# Nanobody design against a halobacterial BsuPI domain protein

The starting design is a nanobody (VHH) that sits with CDR2 and CDR3 against the strands of its target, an intracellular proteinase inhibitor BsuPI domain-containing protein from Halobacteria. All structures and binding outcomes here are computed predictions, not measurements.

Target sequence: MLDATLTVEPGEAGLALRLTVENTGDGPVSLSFSDGQRAEFVVERPDGGEVWRWSEGRSFTMALGNEELRPGETREFEATWEGAESGEYVVRGWLVAREADAEAEMRVTV

Starting nanobody: QVQLVESGGGLAQAGGSLRLSCAASGRISSSTVFAWFRQPPGKEREFVAAGYFSFDLTYYADSVKGRFTISRDNAKNTVYLQMNSLKPEDTAVYYCAAGERVLTSNERYYDYWGQGTQVTVSS

Structure prediction before any mutation:
Amino acid sequence: MLDATLTVEPGEAGLALRLTVENTGDGPVSLSFSDGQRAEFVVERPDGGEVWRWSEGRSFTMALGNEELRPGETREFEATWEGAESGEYVVRGWLVAREADAEAEMRVTV
Amino acid sequence: QVQLVESGGGLAQAGGSLRLSCAASGRISSSTVFAWFRQPPGKEREFVAAGYFSFDLTYYADSVKGRFTISRDNAKNTVYLQMNSLKPEDTAVYYCAAGERVLTSNERYYDYWGQGTQVTVSS
Repeated sequence: MLDATLTVEPGEAGLALRLTVENTGDGPVSLSFSDGQRAEFVVERPDGGEVWRWSEGRSFTMALGNEELRPGETREFEATWEGAESGEYVVRGWLVAREADAEAEMRVTV
Repeated sequence: QVQLVESGGGLAQAGGSLRLSCAASGRISSSTVFAWFRQPPGKEREFVAAGYFSFDLTYYADSVKGRFTISRDNAKNTVYLQMNSLKPEDTAVYYCAAGERVLTSNERYYDYWGQGTQVTVSS
């Protein structure tokens, strides 16, 4: 069982976003990935319009990936939204693994 | 060290309003993040709202969005939770919390906590 946490930290480059995934269960969780991407972050307006996506403009290897997350283990993923402007947004982050539903979101006013 | 003391709880009717106060003292800086959490009867403590006021960042749980407002009076080092359109489901002990540099709903990121104030909303 995976538990996902989003955190937001303002900084010089913009808003630093972090997704922390923890296995809160009592057995290991296997994660399968179709390429080199492990996590995704998006920022949307409240009406659903996407204003930023972390993977846009990035390249990933085409290699399949497998990882195991034992009980109590965590994985952390970071992104920076450099163009953050004042307004209301929904920030979402998730693992892109097939087996896991590890997603978090925050409705943030900037 | 940060000390937090909540006040303003009590009994309200459904549809009513209450304003909670959190008096903060000690080592408070521009990087201090304040939050409200609540514990309904027989349930786990849950996130309500957080503010990183030096950067004008606020965050609300979906269940309270549009009804509750977190704010801060810098002159008094007091954080408020204005609760409007109260529902019986808002009945809980409300806690003020403080952490550093990070806006989040995860209570593990908040190092300092008040003792809580009871809010009861009757139908």

Numbering is sequential along each chain and follows no antibody scheme. Residues belong to the binder unless marked as the target's.

In CDR2, Y52, F55 and L57 gather around target P10, while T58 pairs its backbone with target T109. In CDR3, L103 and T104 hydrogen-bond to the backbone of target V8 and L6, respectively. Salt bridges join R108 to target E22 and framework K65 to target E88.

## CDR2 and CDR3 along the strands

With D56I, Y59F and Y109W, the binder is predicted to bind far less avidly than the starting design. Originally, D56 grazes target T109 and V110, Y59 rests on target M106, and Y109 lies against target T7. The changes remove polar groups and enlarge one ring, but the variant has no reliable pose to show which matters.

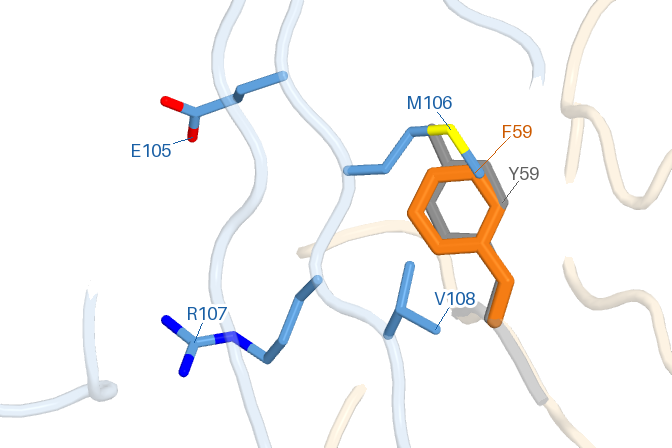
Y59F overlaid on the earlier pose near target M106 and R107, with the old side chain gray, the new one orange and target residues blue. In every panel, a dashed line is a polar contact in that particular model; the text follows the consensus of the predictions, so the two can differ.

The Y59D and T104R variant is expected to bind far less tightly than the current lead, still the starting design. It cannot be placed with confidence. Aspartate beside the nonpolar target M106 may be costly, as may a long arginine where threonine fits against target L6 and T7.

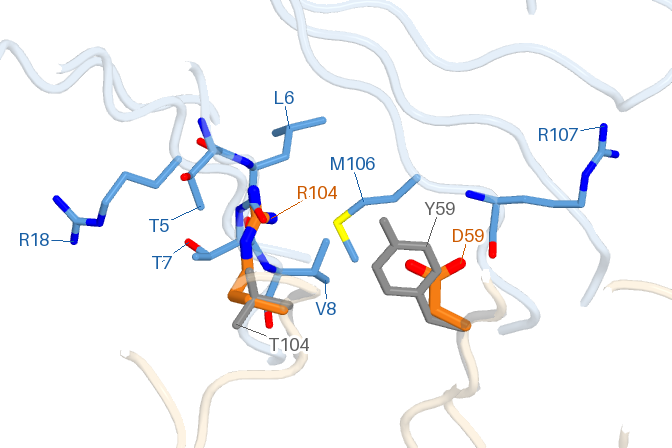
T104R and Y59D overlaid on the earlier pose near target L6, T7 and M106.

Predicted affinity for L103Y is severely compromised. Leucine touches target M106 while its backbone bonds to target V8. Tyrosine yields no dependable pose, suggesting that its ring is too bulky for a site where the backbones meet.

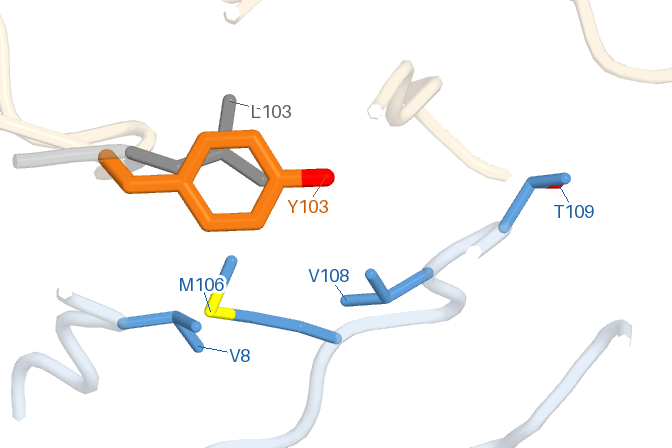
L103Y overlaid on the earlier pose near target V8, M106 and V108.

With L103D, R108T and Y109N, modelled binding is far weaker, and the binder's placement is uncertain. The changes put a charge beside target M106, remove the partner of target E22 and take the ring away from target T7. Any of these could contribute.

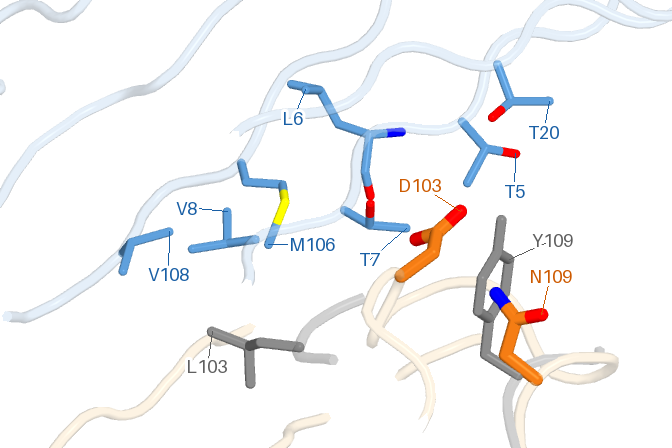
L103D and Y109N overlaid on the earlier pose near target T7, V8 and M106.

Taken alone, L57I is predicted to bind about as tightly as the current lead, which stays in place. Isoleucine keeps leucine's contact with target P10 but loses target V110, while Y59 gains target V108. These nonpolar contacts may roughly offset each other.

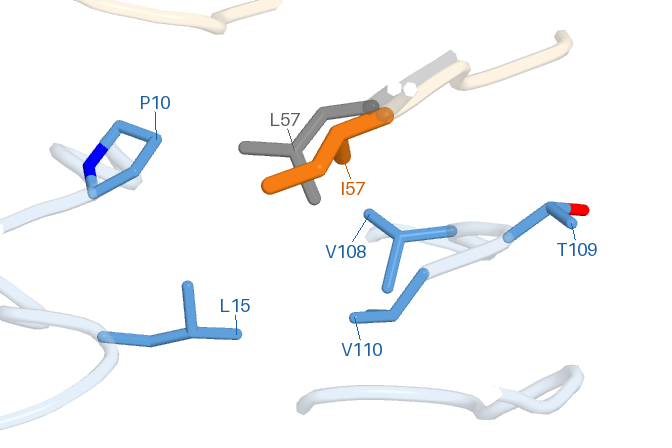
L57I near target P10, L15 and V110.

Computed affinity for D56G, Y59M and N106Q is improved, and this variant becomes the current lead. G56, like the aspartate, only brushes target T109 and V110, and M59 takes over the contact with target M106. Q106 still touches target T5 but lacks asparagine's hydrogen bond. L103 also loses target M106, and R108 loses its bridge to target E22, so the contacts do not explain the gain.

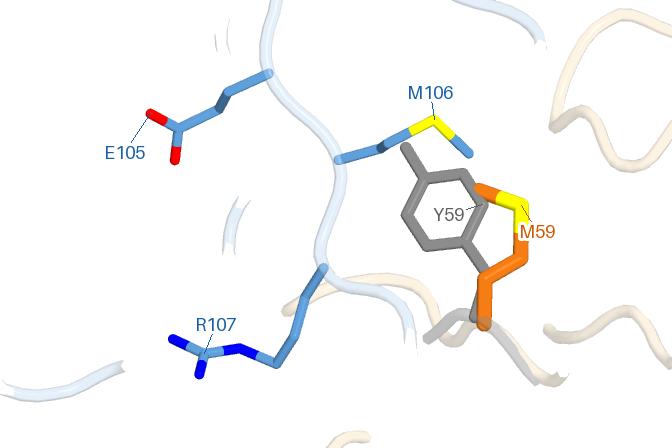
Y59M near target E105, M106 and R107.

## Around target E9 and P10

With R101L, L103M and R108I, the binder is expected to bind much less avidly, and no trustworthy pose emerges. In the current lead, R101 skims target V8 to P10, R108 skims target T20, and L103 pairs with the backbone of target V8. Losing positive charge against an acidic target may hurt, though methionine's effect cannot be separated out.

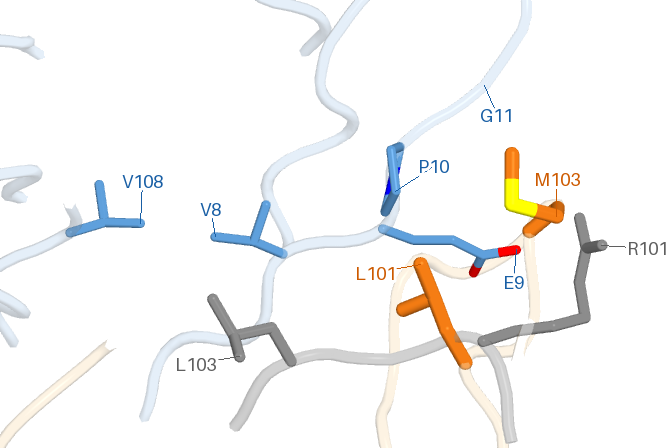
L103M and R101L overlaid on the earlier pose near target V8, E9 and P10.

The F55W and R108K variant is predicted to bind more tightly than the current lead, and both changes carry forward. Where phenylalanine covers target P10, tryptophan extends to target G11 as well. R108 has only a marginal contact with target T20, and K108 has no persistent partner. A broader ring over proline and glycine is a plausible cause, but neither change is tested alone.

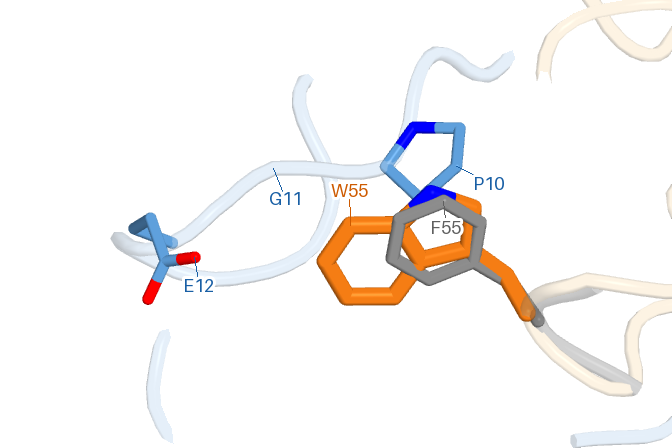
F55W near target P10, G11 and E12.

Modelled affinity for L57W, R101W and Y109Q is sharply reduced, with no reliable placement. In the current lead, L57 nestles among target P10, L15 and V110, R101 forms a salt bridge with target E9, and Y109 covers target T7. Crowding at 57, the missing charge and the missing ring are all possible causes.

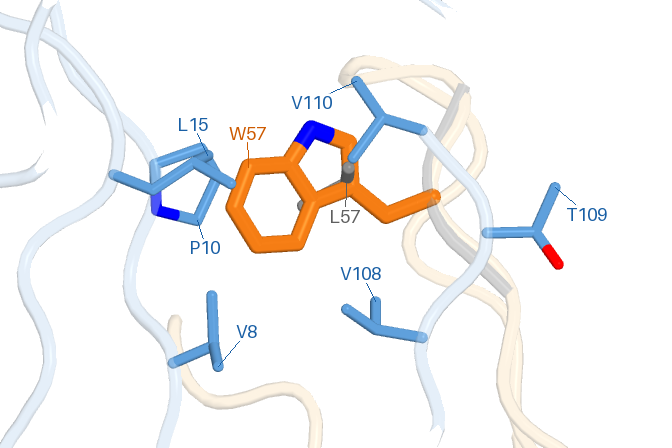
L57W overlaid on the earlier pose near target P10, L15 and V110.

## Beside target M106 to V108

With M59S, the binder is predicted to bind more avidly, making this the current lead. Methionine's contact with target M106 gives way to a hydrogen bond from serine to the backbone of target R107. K65 gains packing against target E88, V102 against target E9, and L103 against target V108. The small polar side chain may let both loops settle closer.

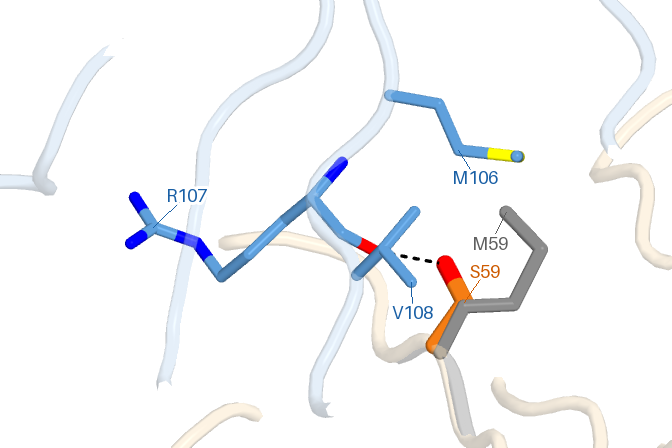
M59S near target M106, R107 and V108.

On its own, S59I is expected to bind less tightly than the current lead, so serine stays. Isoleucine touches target M106 and V108 but gives up the bond to target R107, and the new V102 and L103 contacts disappear. Nonpolar bulk here seems to be worth less than serine's hydrogen bond and close fit.

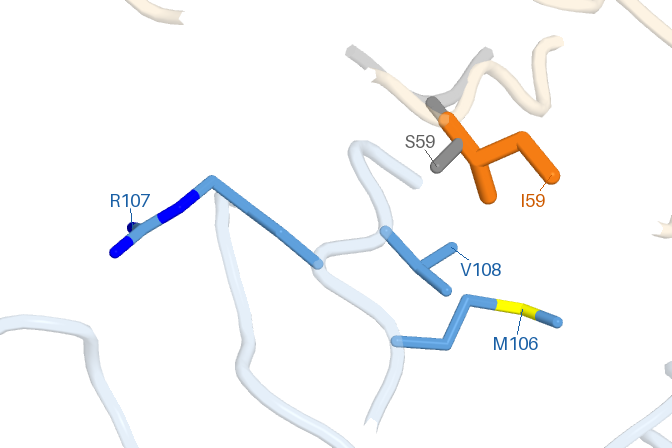
S59I near target M106, R107 and V108.

Predicted affinity for L103I is essentially unaltered, and the current lead keeps leucine. Isoleucine preserves the backbone bond to target V8 and the contact with target M106, while trading packing against target V108 for target V8. The site appears to accept either branched shape at this size.

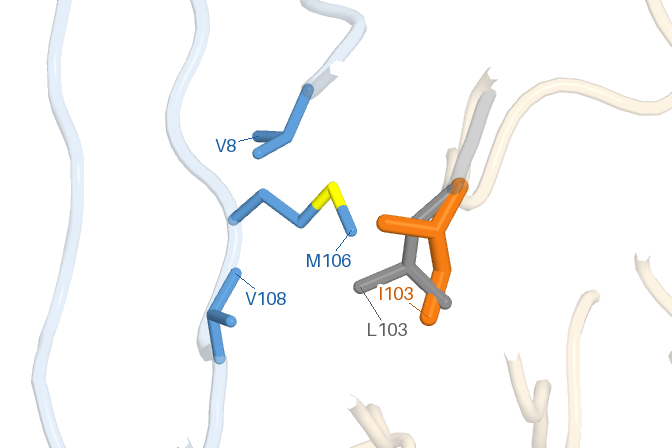
L103I near target V8, M106 and V108.

## Across both loops

With S59E, R101L and T104F, computed binding is far weaker and the pose is unresolved. Each change replaces a residue with a polar link: S59 to the backbone of target R107, R101 to target E9, and T104 to the backbone of target L6. The replacements probably cannot reproduce these links, though their separate costs are unknown.

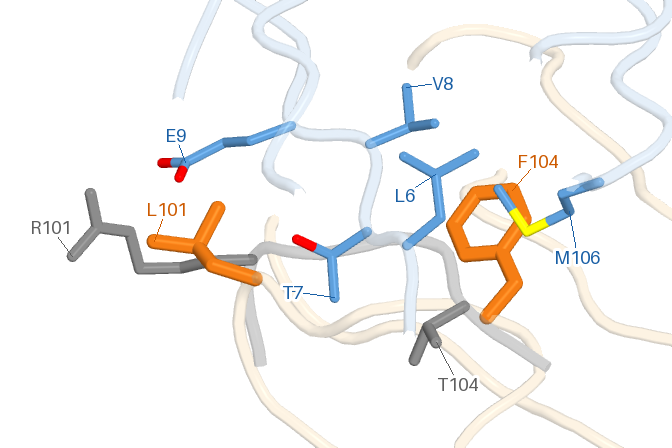
R101L and T104F overlaid on the earlier pose near target L6, T7 and E9.

The Y52A, S59D and L103Y variant is predicted to bind far less tightly than the current lead, again without a dependable pose. Alanine removes a ring from target P10, and aspartate replaces the hydroxyl beside target R107. Tyrosine displaces the leucine lying against target M106 and V108, which may be enough, given its effect alone in the starting design.

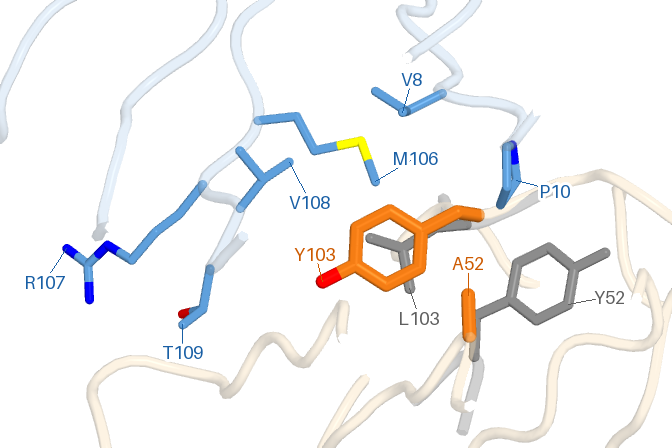
L103Y and Y52A near target V8, P10 and M106.

Expected affinity for Y52L, L57F and T58S is severely compromised, although each new residue keeps its predecessor's target partners. The losses lie elsewhere: W55 leaves target G11, L103 leaves target V108, and T104 loses its bond to target L6. R101 gains packing and a backbone hydrogen bond at target P10, apparently too little to compensate. Reshaping CDR2 may disturb how both loops sit.

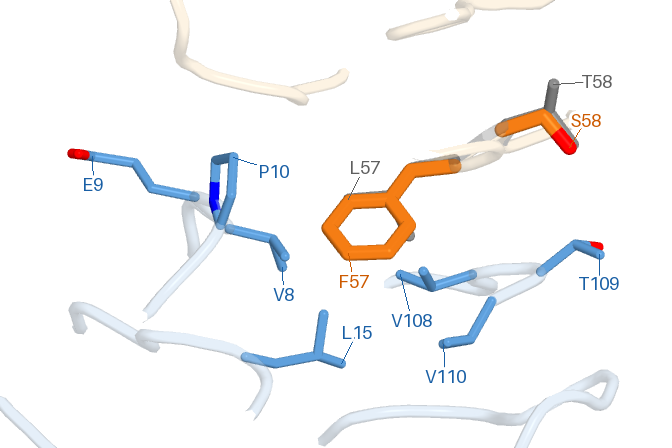
L57F and T58S near target P10, L15, T109 and V110.

With L57I, G99L and L103I, the binder is predicted to bind more avidly, and all three changes are kept. I57 retains target P10 but releases target L15 and V110, while I103 again shifts its packing from target V108 to target V8. Elsewhere, K108 gains salt bridges to target D3 and E22, and Y109 gains a hydrogen bond to target T5. Neither glycine nor leucine at 99 holds a target contact. Since each isoleucine is about neutral alone in earlier designs, L99 may help by shaping CDR3, but no variant isolates it.

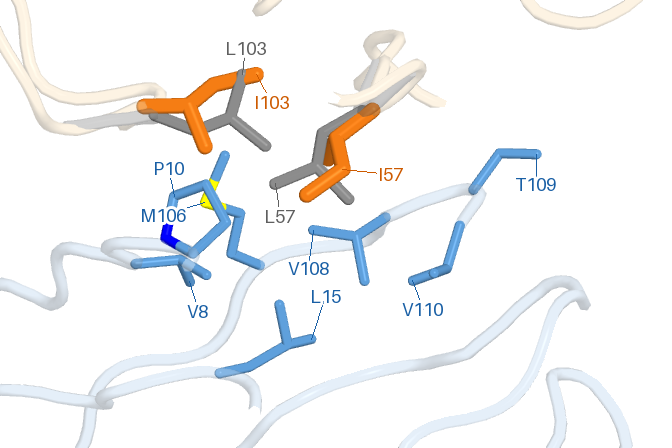
L57I and L103I near target V8, P10 and M106.

## The whole interface

This last variant is the best overall, with far better predicted binding than the start. It carries F55W, D56G, L57I, Y59S, G99L, L103I, N106Q and R108K.

Final nanobody: QVQLVESGGGLAQAGGSLRLSCAASGRISSSTVFAWFRQPPGKEREFVAAGYFSWGITSYADSVKGRFTISRDNAKNTVYLQMNSLKPEDTAVYYCAALERVITSQEKYYDYWGQGTQVTVSS

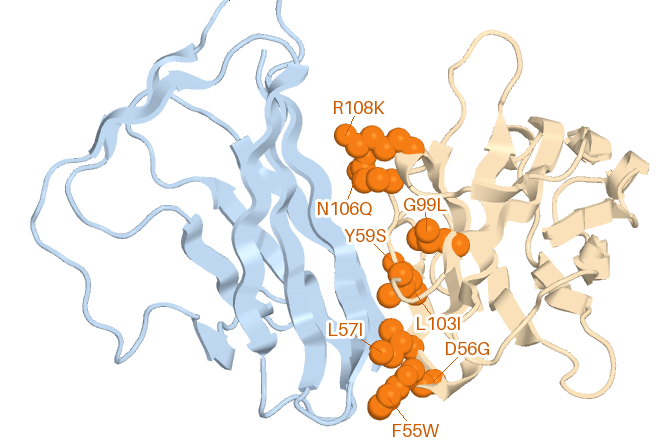
The final complex, with the target pale blue, the binder pale orange and side chains that differ from the start as orange spheres.

The predictions favor a binder that hydrogen-bonds to the backbone of the target's strands: T58 and S59 to target T109 and R107, and I103 and T104 to target V8 and L6. Single changes give the clearest guidance, supporting a small hydroxyl side chain at 59 and leucine or isoleucine at 103.

Combined changes suggest, less firmly, aromatic rings at 52 and 55 and a branched aliphatic residue at 57 around target P10, with tyrosine at 109 over target T5 and T7. The favored design also keeps positive charges at 101 and 108, facing target E9 and target D3 and E22, respectively.

The predictions argue against tyrosine at 103 and against methionine or isoleucine in place of serine at 59. Acidic residues at 59 or 103, large residues at 104, aromatic rings at 57 and nonpolar replacements for R101 also look best avoided, although each appears only alongside other changes.